User: What is the target?

Reply: It is a pyocin immunity protein from Pseudomonas, or possibly one domain of it.

User: Here is the target sequence: MNSAELEVYLRSLGRGYDELVEEGVVEKSRFIEVYPGALTLYISIEAGFDLAFVSETKEFEAIFLTLRKLVTEEPIFIGTLPEPYGFCRNRDEVHRAFGVPRRSKEAFRMPDPLGKVGGWDAYELEGERHRDIEIVFKYDVNLNVTCLAFSLKRNNT

And the starting 65-residue minibinder: MEDFEKLKNKSPEEILEALDKFFRHEGIPGGNFKALAKGYQKIKDNEESSEEFLEEILEVYEELR

The two are predicted to dock like this:
């Protein structure tokens, strides 16, 4: 995936599903409900590349890229990421590229099969078109990046 | 934590909804819910009791305290 492809999705955050289908940003597809009546609906673009929508409004709320397995049979994104994200494979490289995180969490335990994880760091994306976008780097216990999440920054914490 | 104490008598769907709300409130980024949903689907496919599923979910809850 190149920078132009990623930018299409970043610019689309906050817009409605029907609008994005009409513009050809996403194909019309069935939502994935992780449980009946789920608050969040997912569309898989490809392995490890998921879009999340608010169930009630169908607003596009987040992009998830799964880069390393946390569970058996979890699909991962094997494509190329644009700079600087493709060079941020562990926490040290993330800090070198993005500096001090706005928010973070140290290692903690998730339920099996996830188990122990290495926490996460959150940053504001820079740039005129990305002022409202937050990126989160999630880590495993060895501080390797397992997942990237992009979403609109909110004042509700 | 009263909501979690009441989860023992809830359906798997209600348990997942409660965790979804909890994670959103705590500011924990999503994505992990796909892994939990796989666990839920395996329980549902095998018709296993909700008690085993709830025990796994309560481990999450205790780790996030």
């Amino acid at each position: 995936m190149n920078s132009a492809e990623l930018e299409v999705y970043l610019r689309s955050l906050g817009r409605g599903y029907d609008e994005l289908v009409e513009e050809g940003v996403v194909e019309k597809s069935r939502f994935i409900e992780v449980y009946p009546g789920a608050l969040t609906l997912y569309i898989s673009i490809e392995a490890g590349f998921d879009l999340a929508f608010v169930s009630e409004t169908k607003e596009f709320e987040a992009i998830f890229l799964t880069l390393r397995k946390l569970v058996t049979e979890e699909p991962i994104f094997i494509g190329t990421l644009p700079e600087p994200y493709g060079f941020c494979r562990n926490r040290d490289e993330v800090h070198r590229a993005f500096g001090v995180p706005r928010r973070s969490k140290e290692a903690f335990r998730m339920p099996d099969p996830l188990g122990k994880v290495g926490g996460w760091d959150a940053y504001e994306l820079e740039g005129e078109r990305h002022r409202d976008i937050e990126i989160v780097f999630k880590y495993d216990v060895n501080l390797n990046v397992t997942c990237l999440a992009f979403s609109l920054k909110r004042n509700n914490t | 934590m009263e909501d979690f104490e009441k989860l023992k008598n809830k359906s798997p769907e209600e348990i997942l909804e409660a965790l979804d709300k909890f994670f959103r409130h705590e500011g924990i980024p999503g994505g992990n819910f796909k892994a939990l949903a796989k666990g839920y689907q395996k329980i549902k496919d095998n018709e296993e009791s909700s008690e085993e599923f709830l025990e796994e979910i309560l481990e999450v809850y205790e780790e996030l305290r």

What is the site like?

Reply: It combines strands and loops, with aromatic, aliphatic and charged side chains. All the structures and binding changes here are computational predictions, not observations.

User: Each trial mutates the incumbent, the best binder so far. The start has no reliable pose, so its contacts are unknown. Is L16G+H25Q+G27A bad news for binding?

Reply: Yes, predicted binding suffers, and the pose stays uncertain. Glycine at 16 may destabilise helix 2, but no contacts are available to explain the result.

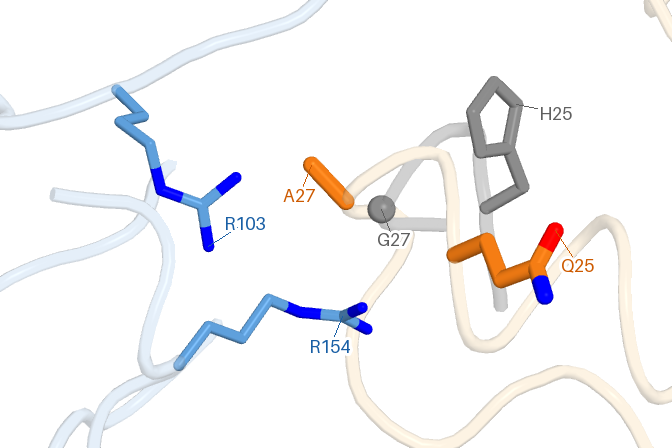
G27A and H25Q near target R103 and R154, with old side chains gray, new ones orange and target residues blue. These views use one predicted model apiece and draw its polar contacts as dashes; only those that persist from model to model count as bonds in the text.

User: Does D20K+A35G+L36R, in helices 2 and 3, outperform the incumbent?

Reply: No, it is predicted to underperform, again without a settled pose. The charge changes or the helical glycine could be responsible.

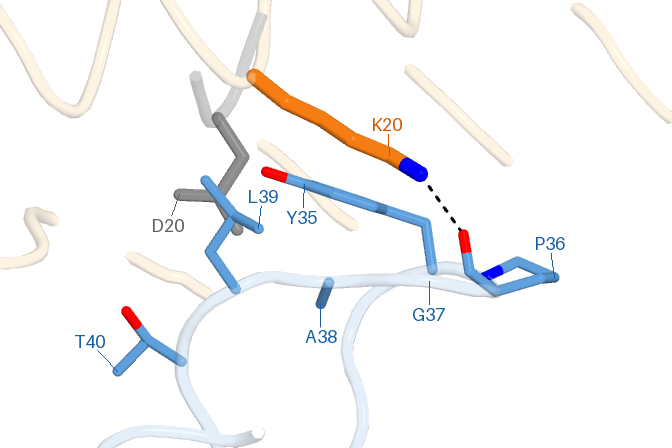
D20K beside target residues Y35 through T40.

User: Is complex formation favoured or disfavoured by L16M+E17S+N32M+E63Y, spanning helix 2, the following loop and helix 4?

Reply: Neither; predicted formation is about the same. No dependable pose emerges, and the start remains the incumbent.

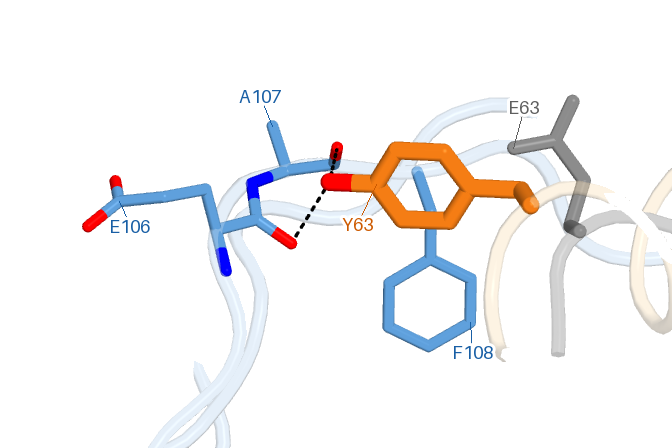
E63Y near target E106, A107 and F108, with the old binder laid onto the new pose.

User: Is L16M+F23T+E56Q+E63S, in helices 2 and 4, an upgrade?

Reply: Yes, a large predicted upgrade, and all four carry forward. A clear pose appears: binder M16 rests on target Y35, and T23 grazes target M110. Binder Q56 lies against target P111 and D112, hydrogen bonding to the D112 backbone, while S63 meets target F108 and bonds to the R109 backbone. Removing a negative charge beside D112 plausibly helps, though no mutation is isolated.

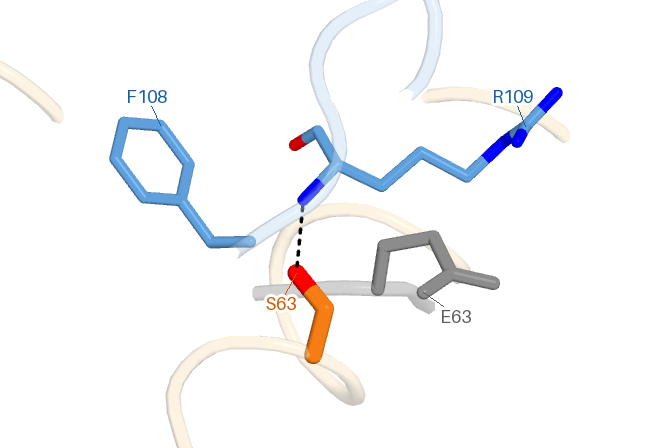
E63S beside target F108 and R109.

User: Binder Y40, in helix 3, sits on target Y35 and P36. In helix 4, I57 brushes target P111, E59 forms a salt bridge with R109, and S63 has those new contacts. Is Y40M+I57Y+E59D+S63E tighter, looser or the same?

Reply: Much looser in the model, with no trustworthy pose. Losing the ring at 40 may matter, and the shorter aspartate may struggle to reach target R109.

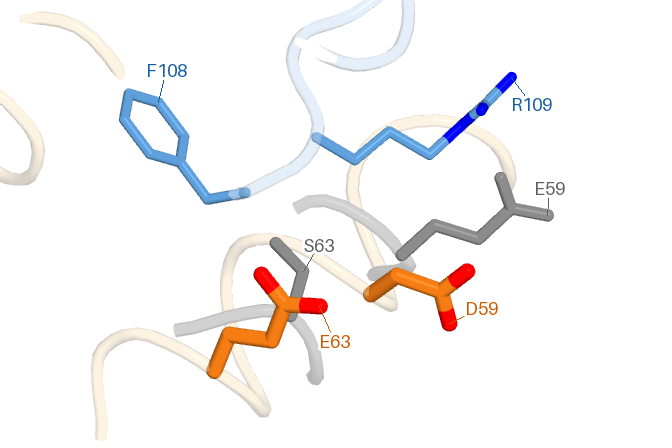
S63E and E59D near target F108 and R109, with the variant laid onto the earlier pose.

User: Binder F53 and Q56 both lean on target P111. Verdict on Y40I+F53N+Q56R+I57T, which also changes 40 and 57 again?

Reply: Strongly detrimental, by prediction, and the pose becomes uncertain. A proline ring suits nonpolar neighbours, so polar residues at 53 and 57 probably serve it poorly, although the other two mutations confound that reading.

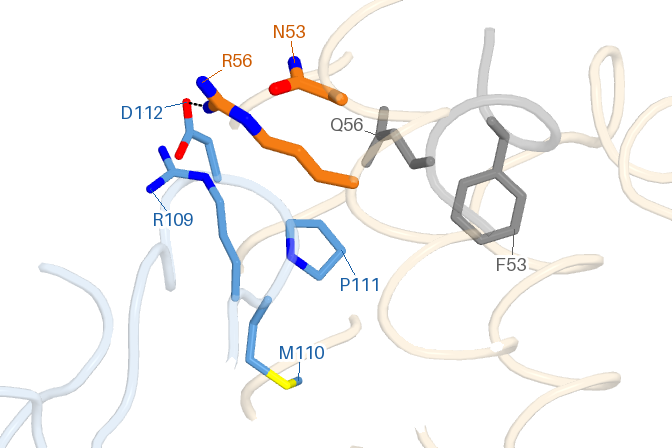
Q56R and F53N beside target R109, M110, P111 and D112.

User: Binder R24, in helix 2, hydrogen bonds to target T40 and R154 and pairs with E61. Binder F33, in helix 3, contacts target I32, V34, Y42 and D50, and Y40 still covers target Y35 and P36. Does R24F+F33M+Y40N spell trouble?

Reply: Yes, predicted binding suffers badly, leaving no clear pose. Phenylalanine cannot reproduce arginine's salt bridge, and two aromatic contacts are given up as well. Any of these could contribute.

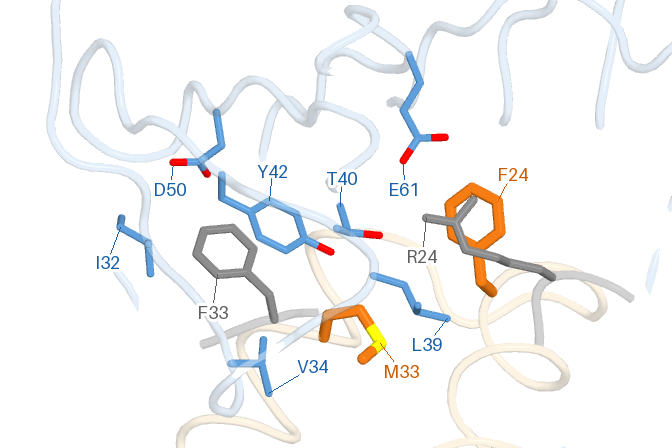
R24F and F33M near target V34, T40, Y42 and E61, with the variant laid onto the earlier pose.

User: Binder P29, in the loop, nestles against target W120, V136 and K138. Does P29A+F33L+Y40F+I57Y, which also revisits three contact positions, outperform the incumbent?

Reply: No, it is predicted to underperform by far, without a firm pose. Alanine offers less surface and rigidity than proline, which may loosen the loop. Even the conservative Y40F comes with a loss, though it is not tested alone.

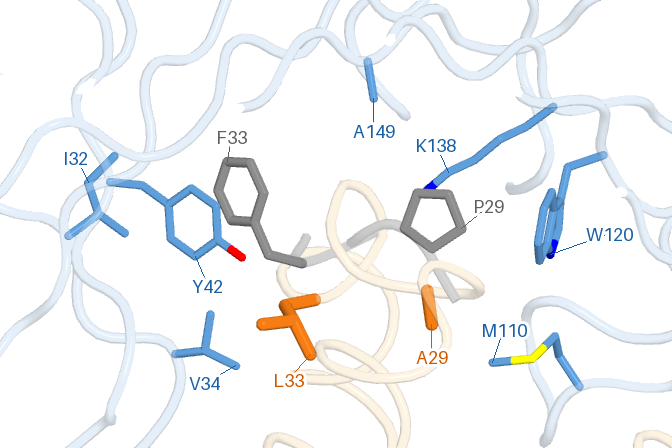
F33L and P29A near target I32, V34, Y42, W120 and K138.

User: Binder N32 touches target L114, F33 lies by target Y42 and D50, and K34 pairs with D50 and touches P75. Is complex formation favoured by N32L+F33E+K34N?

Reply: It is heavily disfavoured in the prediction, and the pose is unresolved. Adding a negative charge near target D50 while removing its lysine partner could create repulsion.

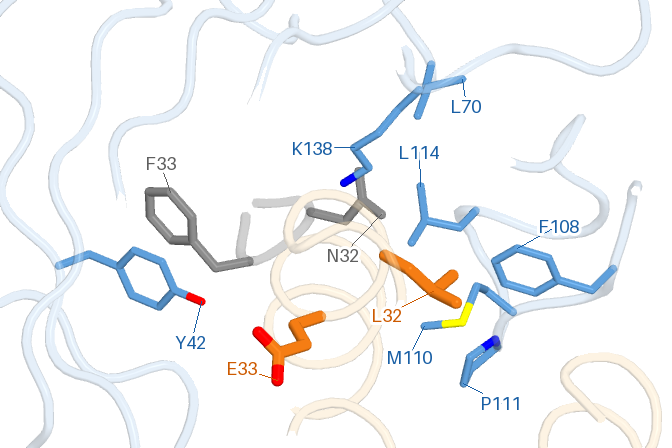
F33E and N32L near target Y42, M110, L114 and K138, with the variant laid onto the earlier pose.

User: Binder T23 grazes target M110, G39 skims target D112 and P113, and E51 has no lasting contact. Is T23F+G39A+E51K an upgrade?

Reply: Yes, it is a predicted upgrade and becomes the incumbent. The restored F23 presses on target M110, a good nonpolar match, and binder Q56 gains a further hydrogen bond to target D112. A39 still only skims the target, and K51 stays clear. Better packing at 23 and a steadier helix 3 from alanine are both plausible causes.

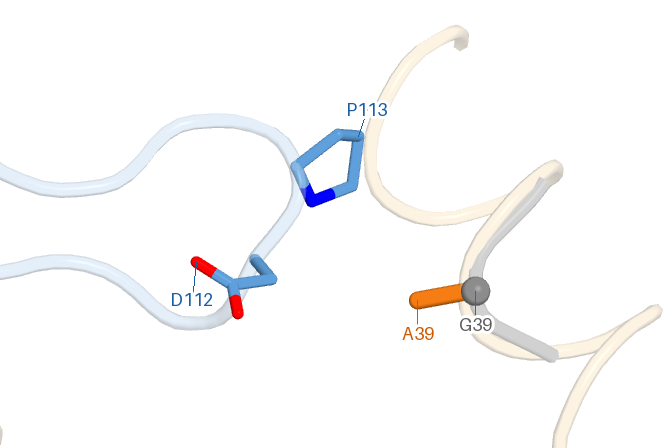
G39A beside target D112 and P113.

User: In helix 2, binder E17 contacts target Y35 and L39, D20 bonds to Y35 and touches L39, and E26 has no steady partner. Binder F33 still meets target I32, V34, Y42 and D50. Tighter, looser or the same with E17Q+D20E+E26A+F33P?

Reply: Tighter, the model says, so all four carry forward. Binder Q17 adds hydrogen bonds to target Y35 and the G37 backbone. The longer E20 bonds to target Y35, T40 and the backbone of L39 and T40, and R24 now engages L39 too. A26 makes no steady contact. P33 keeps only target Y42 and D50, and binder K34 loses its salt bridge. The richer hydrogen bonding probably outweighs those losses, and position 33 evidently need not be aromatic.

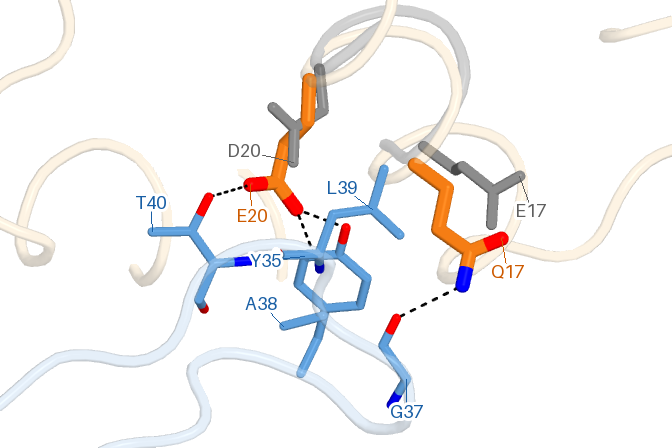
D20E and E17Q beside target Y35, G37, A38, L39 and T40.

User: Binder E13 lies on target Y35 and P36, F23 on M110, and A35 on L114, while R24 holds target L39, T40 and E61. Verdict on E13D+F23Y+R24Y+A35E?

Reply: Detrimental to predicted binding. Binder D13 keeps only target P36, Y23 still meets M110, and Y24 trades the arginine's partners for R154. Binder E35 gains a salt bridge with target K138 but sits near the like-charged E74. That repulsion and the lost arginine are likely costs.

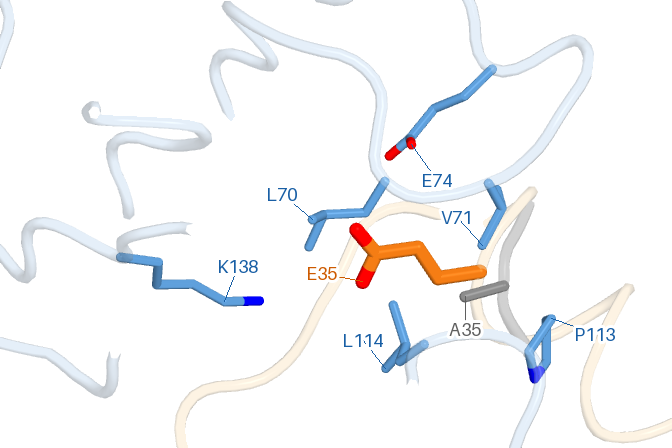
A35E among target L70, V71, E74, P113, L114 and K138.

User: Binder N32 now hydrogen bonds to target T66 and E74, and K34 lies along target V71, E73 and E74. Is R24K+N32S+K34S+A35I, which changes 24 and 35 too, bad news?

Reply: Yes, modelled binding drops. Binder K24 keeps the salt bridge with target E61 but loses L39 and T40, suggesting that charge alone cannot replace arginine. Both serines retain only target E74. Binder I35 adds contact with target V71 and E74, apparently too little to compensate.

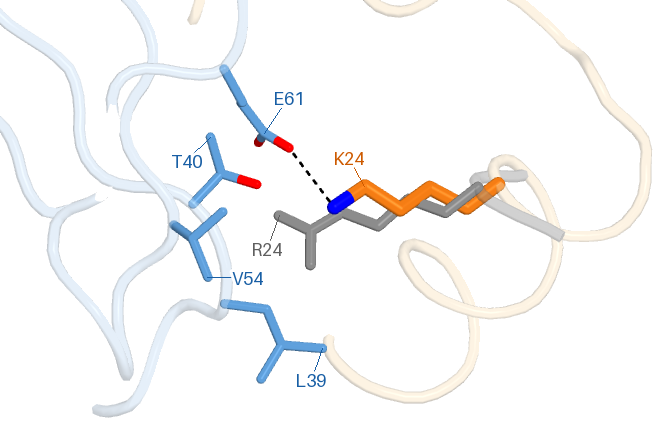
R24K near target L39, T40, V54 and E61.

User: Binder Q17 bonds to target Y35 and G37, P29 sits against W120, V136 and K138, A37 brushes V34, and Q56 holds P111 and D112. Does Q17E+P29M+A37L+Q56V outperform the incumbent?

Reply: No, it is expected to underperform badly. Binder E17 loses the bond to target G37, and M29 moves over to target E61, A62 and F64. Binder L37 rests on target V34, and V56 on R109, M110 and P111 without bonding to D112. Losing two amide hydrogen bond donors and the proline's seat probably outweighs the new packing.

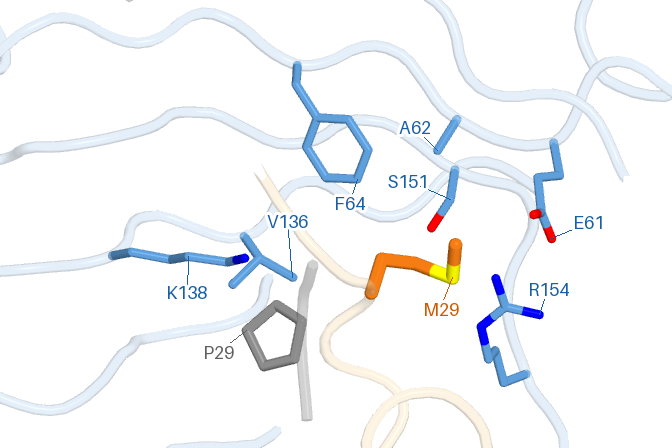
P29M among target E61, A62, F64, V136, K138, S151 and R154.

User: Binder R24 has its three partners, A37 and E59 just reach target V34 and R109 respectively, and V60 rests on target P111. Is complex formation favoured by R24H+A37E+E59I+V60A?

Reply: It is strongly disfavoured in the model. Binder H24 only grazes target E61 and R154, E37 still brushes V34, and neither I59 nor A60 keeps a steady contact. Binder P29 also slips off target W120 and K138. Shortening 24 and 60 may weaken two separate anchors.

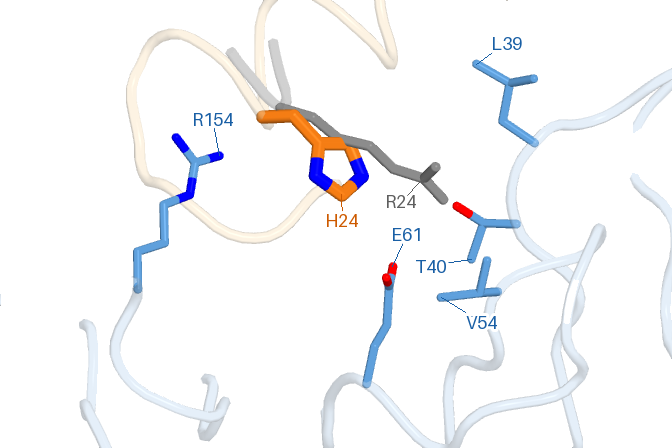
R24H near target L39, T40, V54, E61 and R154.

User: Binder G27, in the loop, makes a backbone hydrogen bond to target R103, while R24 and E59 sit as before. Is R24K+G27T+E59K an upgrade?

Reply: No, it is a predicted downgrade, and the pose shifts. Binder K24 touches target T157 instead, T27 meets W120, and K59 has no steady partner. Binder P29 leaves its three partners for target M110. The loop may need glycine's flexibility, though the lost arginine could also explain the shift.

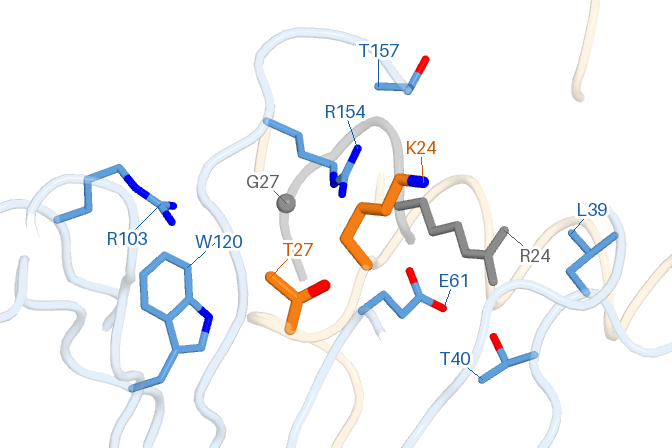
R24K and G27T near target L39, T40, E61, R103, W120, R154 and T157.

User: Which design is best overall?

Reply: The incumbent formed by E17Q+D20E+E26A+F33P. It has a confident modelled interface and far better predicted binding than the start, and it also retains L16M+G39A+E51K+E56Q+E63S.

Its sequence is: MEDFEKLKNKSPEEIMQALEKFFRHAGIPGGNPKALAKAYQKIKDNEESSKEFLEQILEVYESLR

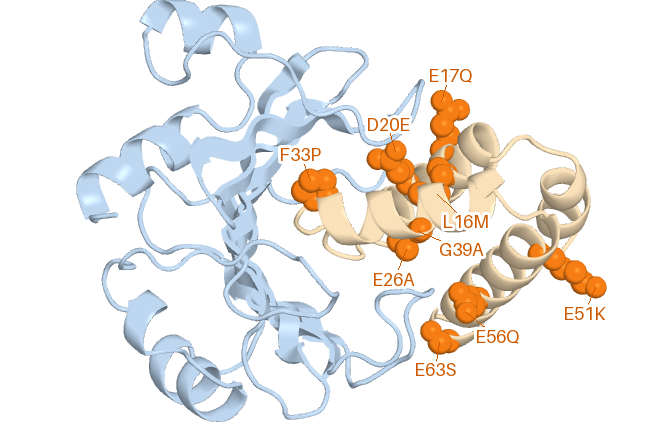
The whole final complex, with the target pale blue, the binder pale orange and side chains that differ from the start as orange spheres.

User: What does this target want from a binder?

Reply: Since mutations come in groups, single preferences are inferences. Along the target stretch from Y35 to T40, the predictions favour binder M16 and Y40 for packing, Q17 and E20 for hydrogen bonds, and R24, which also reaches target E61. In the loop, they favour a flexible G27, a compact P29 against target W120, and a polar N32 by target T66 and E74. Around target M110 to D112, they favour nonpolar F23, F53 and V60, plus a neutral amide at 56.

They argue against replacing binder R24, P29 or Y40, since every variant that does so is predicted to bind worse. They also discourage extra glycines in helices and new acidic side chains near target D50, E74 or D112.